# Mutating a minibinder against a thioesterase domain-containing protein

The target is a thioesterase domain-containing protein from Bacillales.

Target sequence: MELNKAKTSSTFIDYMGFTSTMTDKFELDLSLQQHLLQDDGTIHPGVFSTMIDISMGATISVETKSFATTINLNLSFFDLSPREHYQAETKILNQEGKYVTAEGMIFSQDGVLIAKGIGTFKATPIKKG

Starting binder sequence: GTLTVYIDIVRIRHKDGSKTVKADIIIEDENGKIHKEYVELDLDPDDIGFNLITFVAGIMYEVVDDDYPDLVKNADSIVVKVLGVKVVNQ

Structure prediction before any mutation:
Amino acid sequence: MELNKAKTSSTFIDYMGFTSTMTDKFELDLSLQQHLLQDDGTIHPGVFSTMIDISMGATISVETKSFATTINLNLSFFDLSPREHYQAETKILNQEGKYVTAEGMIFSQDGVLIAKGIGTFKATPIKKG
Amino acid sequence: GTLTVYIDIVRIRHKDGSKTVKADIIIEDENGKIHKEYVELDLDPDDIGFNLITFVAGIMYEVVDDDYPDLVKNADSIVVKVLGVKVVNQ
């Protein structure tokens, strides 16, 4: 699979600065955008919440060939200091029928753990016409 | 050459609270040839929120890579454009 050269363009993706890599797994990257900073210079934690949710949902969707809807998400934030680049990774922990549990982690380029999440998703089949 | 994928999405909300998400997918190969595909997704009333990136990832794997593997393999770059997301109440 060589989808790693694919670039998705939409208003939201471009505004946030997200870039996806699609190889044998889904990976989500963030290049820091100055408009995502709070007045005190930290990154708004909602940025990382969005990043983990997308990473987990997309990973599940790709691996189960479905559409993953978020049921719940529990997040821990460890460092909101700005960095230039972040990567989110997802590990599927369990699947029971259409319900999937996953763990997501965000790392900065220097290897610092930024945020971690665990969540449950509902996988719905995509019908090709 | 460049492989360009256009995705046009319609989300239909039904009176019972269920939803249907329909996507027209236009794949333009490096020679300008057009391939057209379609996907549909039925969601229960408690399946709230539409995650665009998750849906796009599913389409790229299930439709583009799965049904057009040689186009994906031979392309130098792949550009994916979401043209719009419309919400229709029925």
């Amino acid at each position: 699979m060589e989808l790693n050269k694919a670039k998705t363009s939409s208003t939201f993706i471009d505004y946030m600065g997200f870039t996806s890599t699609m190889t044998d797994k889904f990976e989500l990257d963030l290049s820091l955008q100055q408009h995502l900073l709070q007045d005190d210079g930290t990154i708004h934690p909602g940025v990382f919440s969005t990043m983990i949710d997308i990473s987990m949902g997309a990973t599940i969707s790709v691996e189960t060939k479905s559409f993953a809807t978020t049921i719940n998400l529990n997040l821990s934030f460890f460092d909101l200091s700005p960095r230039e680049h972040y990567q989110a990774e997802t590990k599927i922990l369990n699947q029971e029928g259409k319900y999937v549990t996953a763990e997501g982690m965000i790392f900065s380029q220097d290897g610092v753990l930024i945020a971690k999440g665990i969540g449950t998703f509902k996988a719905t089949p995509i019908k090709k016409g | 050459g460049t492989l360009t994928v256009y995705i046009d999405i319609v989300r239909i909300r039904h009176k019972d609270g269920s939803k249907t998400v329909k996507a027209d997918i236009i794949i333009e190969d490096e020679n300008g040839k057009i391939h057209k595909e379609y996907v549909e997704l039925d969601l229960d009333p408690d399946d709230i929120g539409f995650n665009l990136i998750t849906f796009v990832a599913g389409i790229m794997y299930e439709v583009v890579d799965d049904d057009y593997p040689d186009l994906v393999k031979n392309a130098d770059s792949i550009v994916v454009k979401v043209l719009g997301v419309k919400v229709v109440n029925q």

All structures and changes in binding described here are computed predictions, not experimental observations.

1. E62L, in the binder's first helix, leaves predicted binding essentially unchanged. Like glutamate, leucine lies against target K65 and has a backbone hydrogen bond with target K128, and it also reaches target S66. The negative charge appears dispensable here. The starting sequence remains the working design.

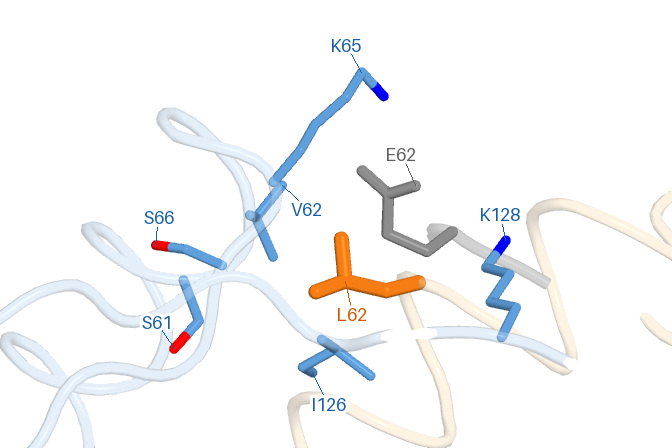
E62L near target K65, S66 and K128, with the old side chain gray, the new one orange and target residues blue. The close-ups each come from a single predicted structure, whose polar contacts are dashed; the text counts only contacts that most of the models share.

2. Y38F in strand 3 and I78F in strand 4 are together predicted to be harmless. Binder position 38 keeps its backbone hydrogen bond to target G129, which needs no hydroxyl. Position 78 exchanges its contacts with target K5, A6 and K7 for packing against target M1. With no net gain, neither mutation is kept.

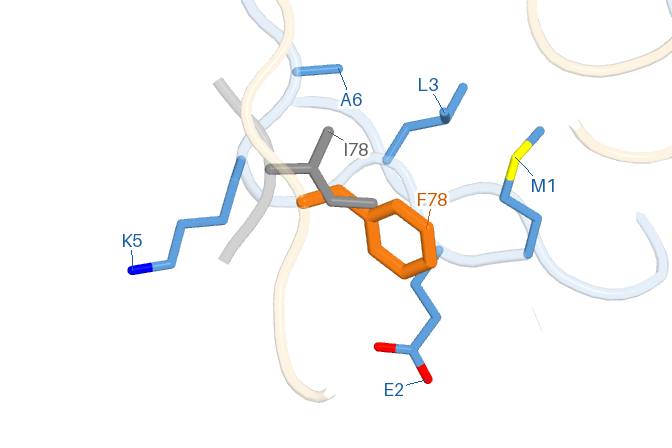
I78F with target M1, L3, K5 and A6.

3. With I53L, in helix 1, predicted affinity is about the same. Leucine preserves the hydrophobic contacts with target I13 and I54 and adds target T8. This patch seems to accept either isomer, and the working design retains isoleucine.

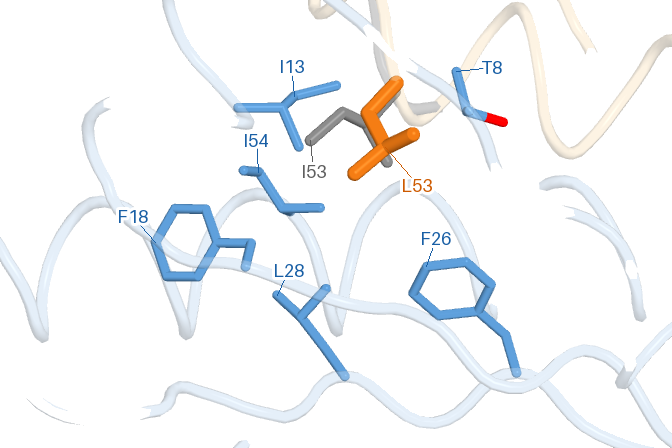
I53L among target T8, I13, F26 and I54.

4. V80S, in strand 4, reduces predicted binding. Valine pairs its backbone with target K7 and S9 and rests against target T8, whereas the mutant cannot be placed reliably on the target. Serine offers less nonpolar surface and favors strands less, either of which could explain the loss. Valine stays.

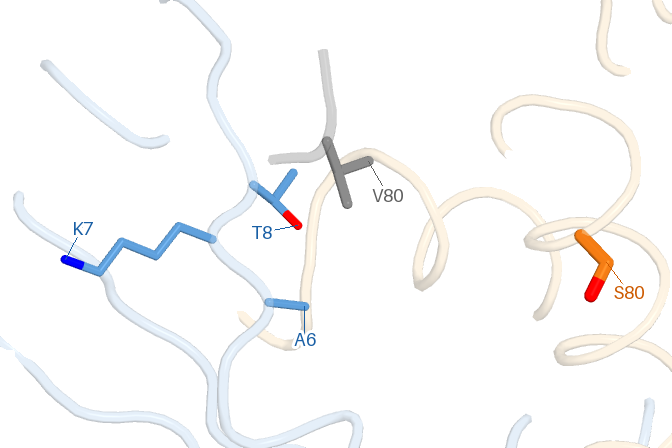
V80S laid onto the working design's pose, beside target A6, K7 and T8.

5. The mutant combining F50E, in the loop before helix 1, with V56Y, within that helix, is expected to be a much weaker binder. In the working design, F50 packs against target F67 and V56 only grazes target T8. The mutant has no dependable bound structure and is dropped. A charge beside an aromatic ring could be costly, as could the bulk of tyrosine, but their effects cannot be separated.

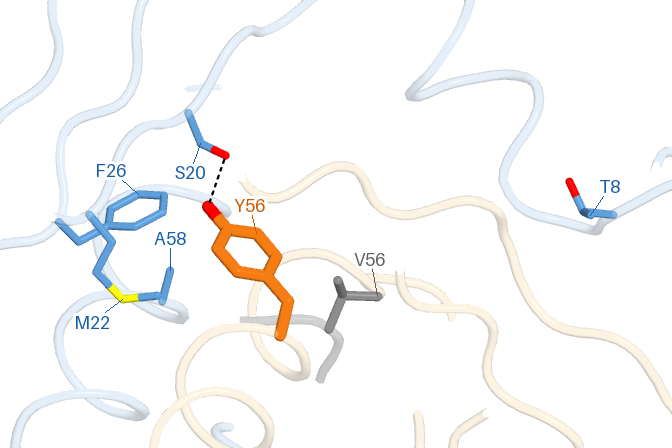
V56Y with target T8, M22, F26 and A58.

6. Y61F in helix 1, paired with V80E in strand 4, lowers predicted affinity. Binder Y61 touches target M1, L3, M22 and V62 and hydrogen-bonds to the backbone of target T23. Phenylalanine lacks the hydroxyl for that bond, while glutamate brings a charge to where valine meets target T8. The mutant's placement is uncertain, and since replacing V80 alone is already unfavorable, Y61F need not be at fault. Both mutations are set aside.

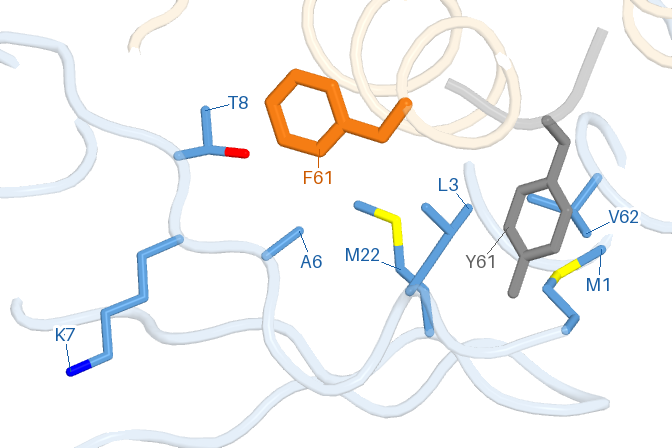
Y61F laid onto the working design's pose, near target M1, L3, M22 and V62.

7. Y61G, at the same helix position, greatly improves predicted binding. Glycine gives up the tyrosine's contacts and merely brushes target V62 and K65, but the binder shifts. Binder T54 now meets target A68, binder A57 meets target A58, and binder E62 meets target I126. In exchange, T54 leaves target A58 and binder L41 leaves target I126. Glycine usually destabilizes helices, so a plausible inference is that removing the large ring lets the helix sit better. This mutant becomes the working design.

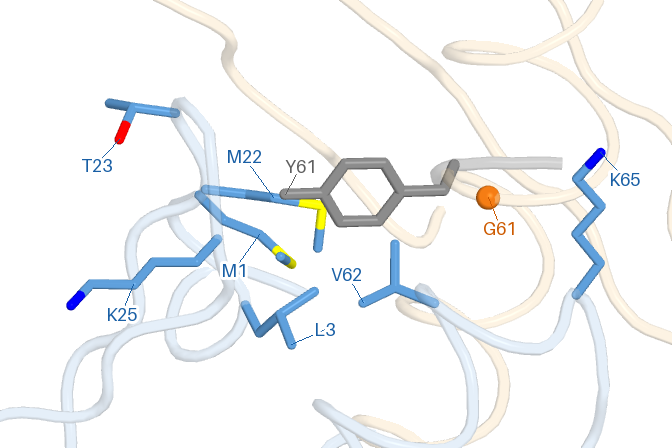
Y61G with target M22, T23, V62 and K65.

8. T54K and G58N in helix 1, together with the loop mutation G84H, are predicted to be very harmful. Binder T54 sits against target G57, F67 and A68, while binder G58 lies close to target S61, V62, K65, S66 and I126. Binder G84 has no lasting contact. No reliable complex emerges, so it is only a possibility that lysine's charge or asparagine's added volume disrupts this close approach. None is carried forward.

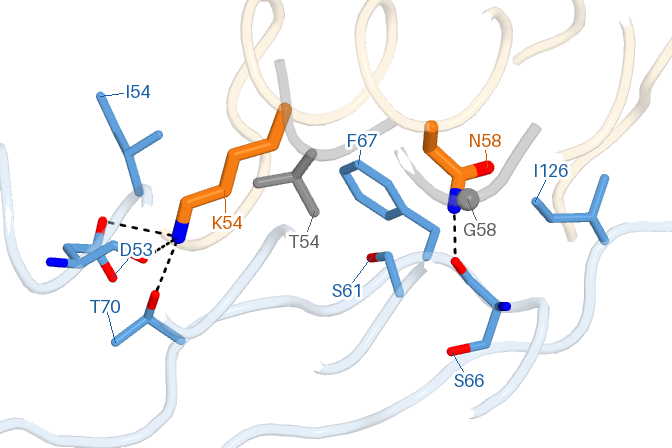
T54K and G58N among target D53, I54, S61, S66 and F67.

9. With E40W in strand 3, F50Y in the loop and D66P in helix 1, predicted affinity is far lower. In the working design, E40 pairs its backbone with target K127, F50 contacts target F67, and D66 forms salt bridges with target K65 and K128. The mutant's contacts cannot be assigned with confidence. Proline is a reasonable suspect, as it removes the charge and tends to break helices, but it is not tested alone. The working design stands.

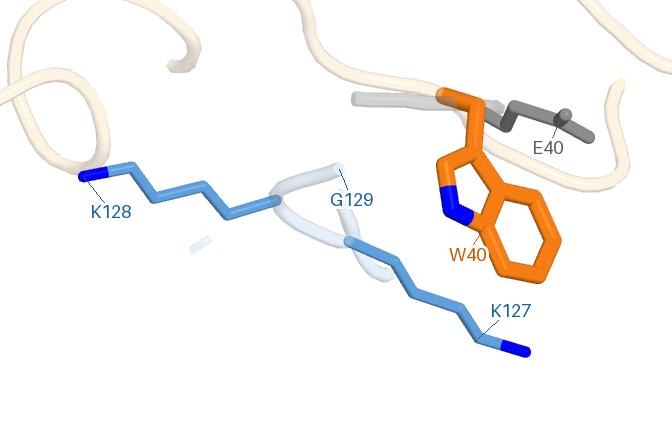
E40W beside target K127, K128 and G129.

10. E40G and L41K, neighbors in strand 3, sharply reduce predicted binding. Binder E40 normally pairs with the backbone of target K127, and binder L41 covers target F67 and T124. The mutant finds no convincing position and is discarded. Glycine may loosen the strand, and lysine would place a charge on a largely nonpolar patch in an already lysine-rich region.

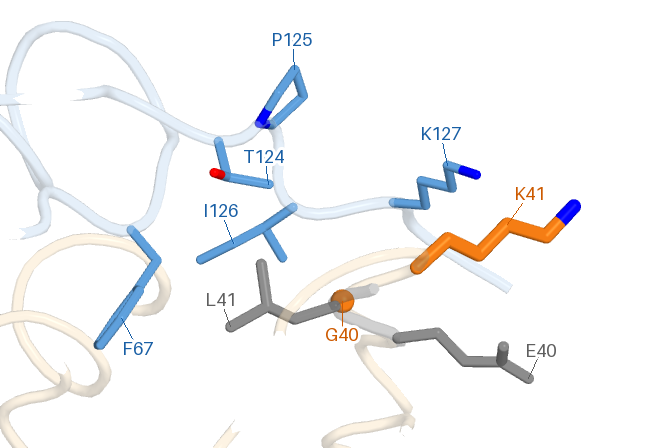
L41K and E40G laid onto the working design's pose, with target F67, T124 and K127.

11. L43Q in strand 3, with D44V and F50W in the following loop, is expected to give a much weaker binder. Glutamine loses leucine's packing against target F67 and scarcely reaches target T124. Valine cannot keep the salt bridge to target K122, and binder D47 also lets go of that lysine. Tryptophan still contacts target F67. The lost packing and charge pairing probably both matter, and the mutant is not kept.

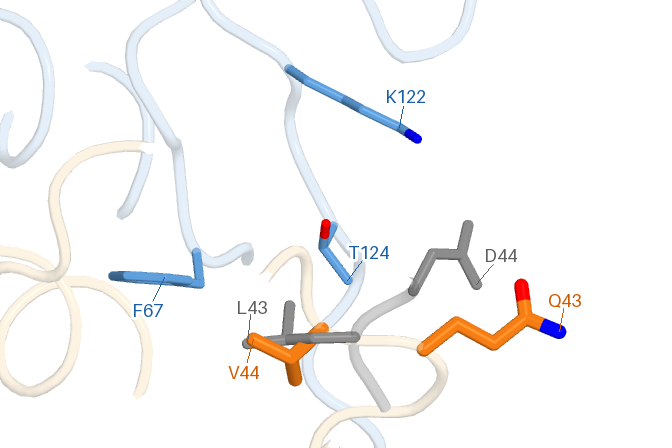
L43Q and D44V with target F67, K122 and T124.

12. For T54F and D65F, both in helix 1, predicted affinity is higher. Binder F54 retains threonine's contacts with target G57, F67 and A68, extends to target D53, I54 and A58, and gains a backbone hydrogen bond with target S61. Binder F65 settles against target M22 and V62, which aspartate hardly touches. The added nonpolar packing appears to outweigh the loss of binder D66's salt bridge to target K128. Both mutations enter the working design, though neither can be credited alone.

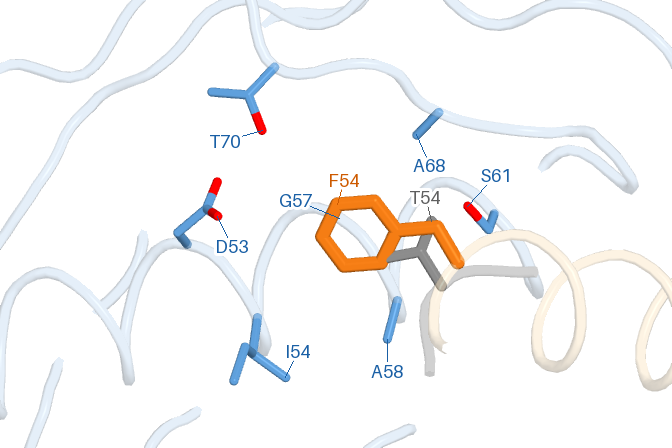
T54F among target D53, I54, G57, A58, S61 and A68.

13. V39W in strand 3 plus S77V in strand 4 is predicted to be strongly harmful. Binder V39 fits against target I126 and K128, while binder S77 has no consistent partner. Tryptophan may be too large for the space beside the paired strands, but without a trustworthy structure for the mutant, an effect of S77V cannot be excluded. Neither is adopted.

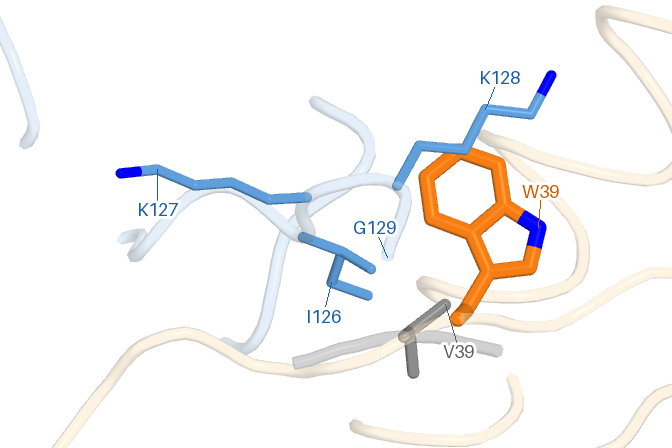
V39W beside target I126, K127 and K128.

14. R11I in strand 1, with the loop mutations D44E and D46E, is predicted to be helpful. Binder E44 keeps the salt bridge to target K122, and E46 forms one where aspartate makes only glancing contact. Glutamate's extra methylene plausibly supplies the reach. Binder position 11 has no steady target contact before or after, so contacts cannot explain any part it plays. All three join the working design.

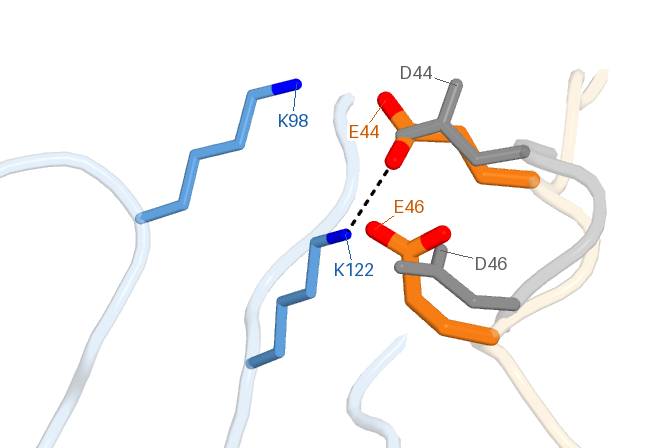
D44E and D46E with target K98 and K122.

15. When F54T and G61Y restore two starting residues in helix 1, predicted binding is greatly reduced. Threonine loses the contacts with target D53, I54 and S61. Tyrosine packs against target M22 and V62 and hydrogen-bonds to the backbone of target T23 and K25, but binder F65 loses target V62. The result fits the idea that a bulky residue at 61 hinders the helix despite making contacts of its own. The working design keeps F54 and G61.

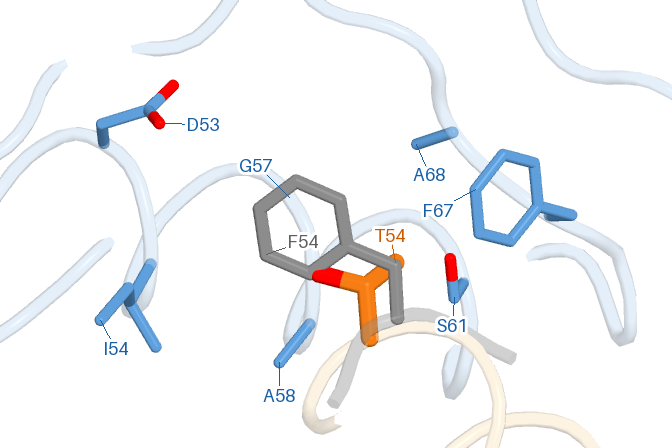
F54T among target D53, I54, G57, F67 and A68.

16. A57Q, in helix 1, leaves predicted affinity much as it was. Glutamine keeps alanine's contact with target A58 and adds target F26 and V62, while binder F65 trades target M22 for target D24. The added contacts bring no clear benefit, so alanine stays.

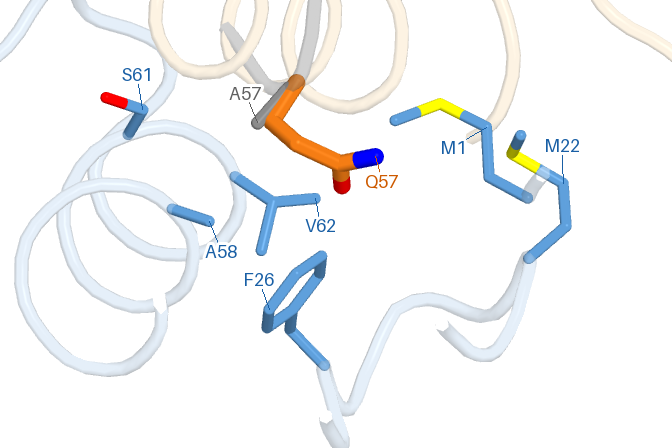
A57Q with target M22, F26, A58 and V62.

The best design overall is mutant 14, which carries R11I, D44E, D46E, T54F, Y61G and D65F. Its predicted affinity is far higher than that of the starting binder, and its interface is modelled with confidence.

Final binder sequence: GTLTVYIDIVIIRHKDGSKTVKADIIIEDENGKIHKEYVELDLEPEDIGFNLIFFVAGIMGEVVFDDYPDLVKNADSIVVKVLGVKVVNQ

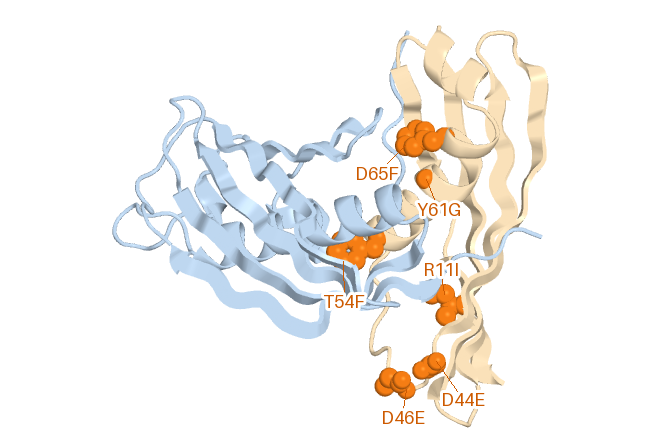
The whole final complex, with the target pale blue, the binder pale orange and side chains that differ from the start as orange spheres.

Against this target, the predictions favor a closely seated helix with a nonpolar face. Glycine at binder position 61 is the clearest single gain. Phenylalanines at 54 and 65 are favored as a pair, the first covering the target surface around I54, G57 and F67, and the second covering target M22 and V62. Binder positions 53, 57 and 62 tolerate the alternatives tried.

Beside the helix, the favored design pairs the backbone of binder residues 38 and 40 with target G129 and K127, with a compact valine at 39. Hydrophobic binder residues L41, L43, F50 and F55 gather around target F67. Acidic side chains at binder positions 44, 46 and 47 meet target K122, and those at 66 and 67 meet target K65 and K128.

The predictions argue against tyrosine at binder position 61 and, in the starting pose, serine at 80. Less certainly, because the evidence comes from combined mutations, they disfavor charged or polar residues facing target F67, added bulk at binder positions 39 or 58, loss of the acid at 44, proline in the helix and glycine in the pairing strand.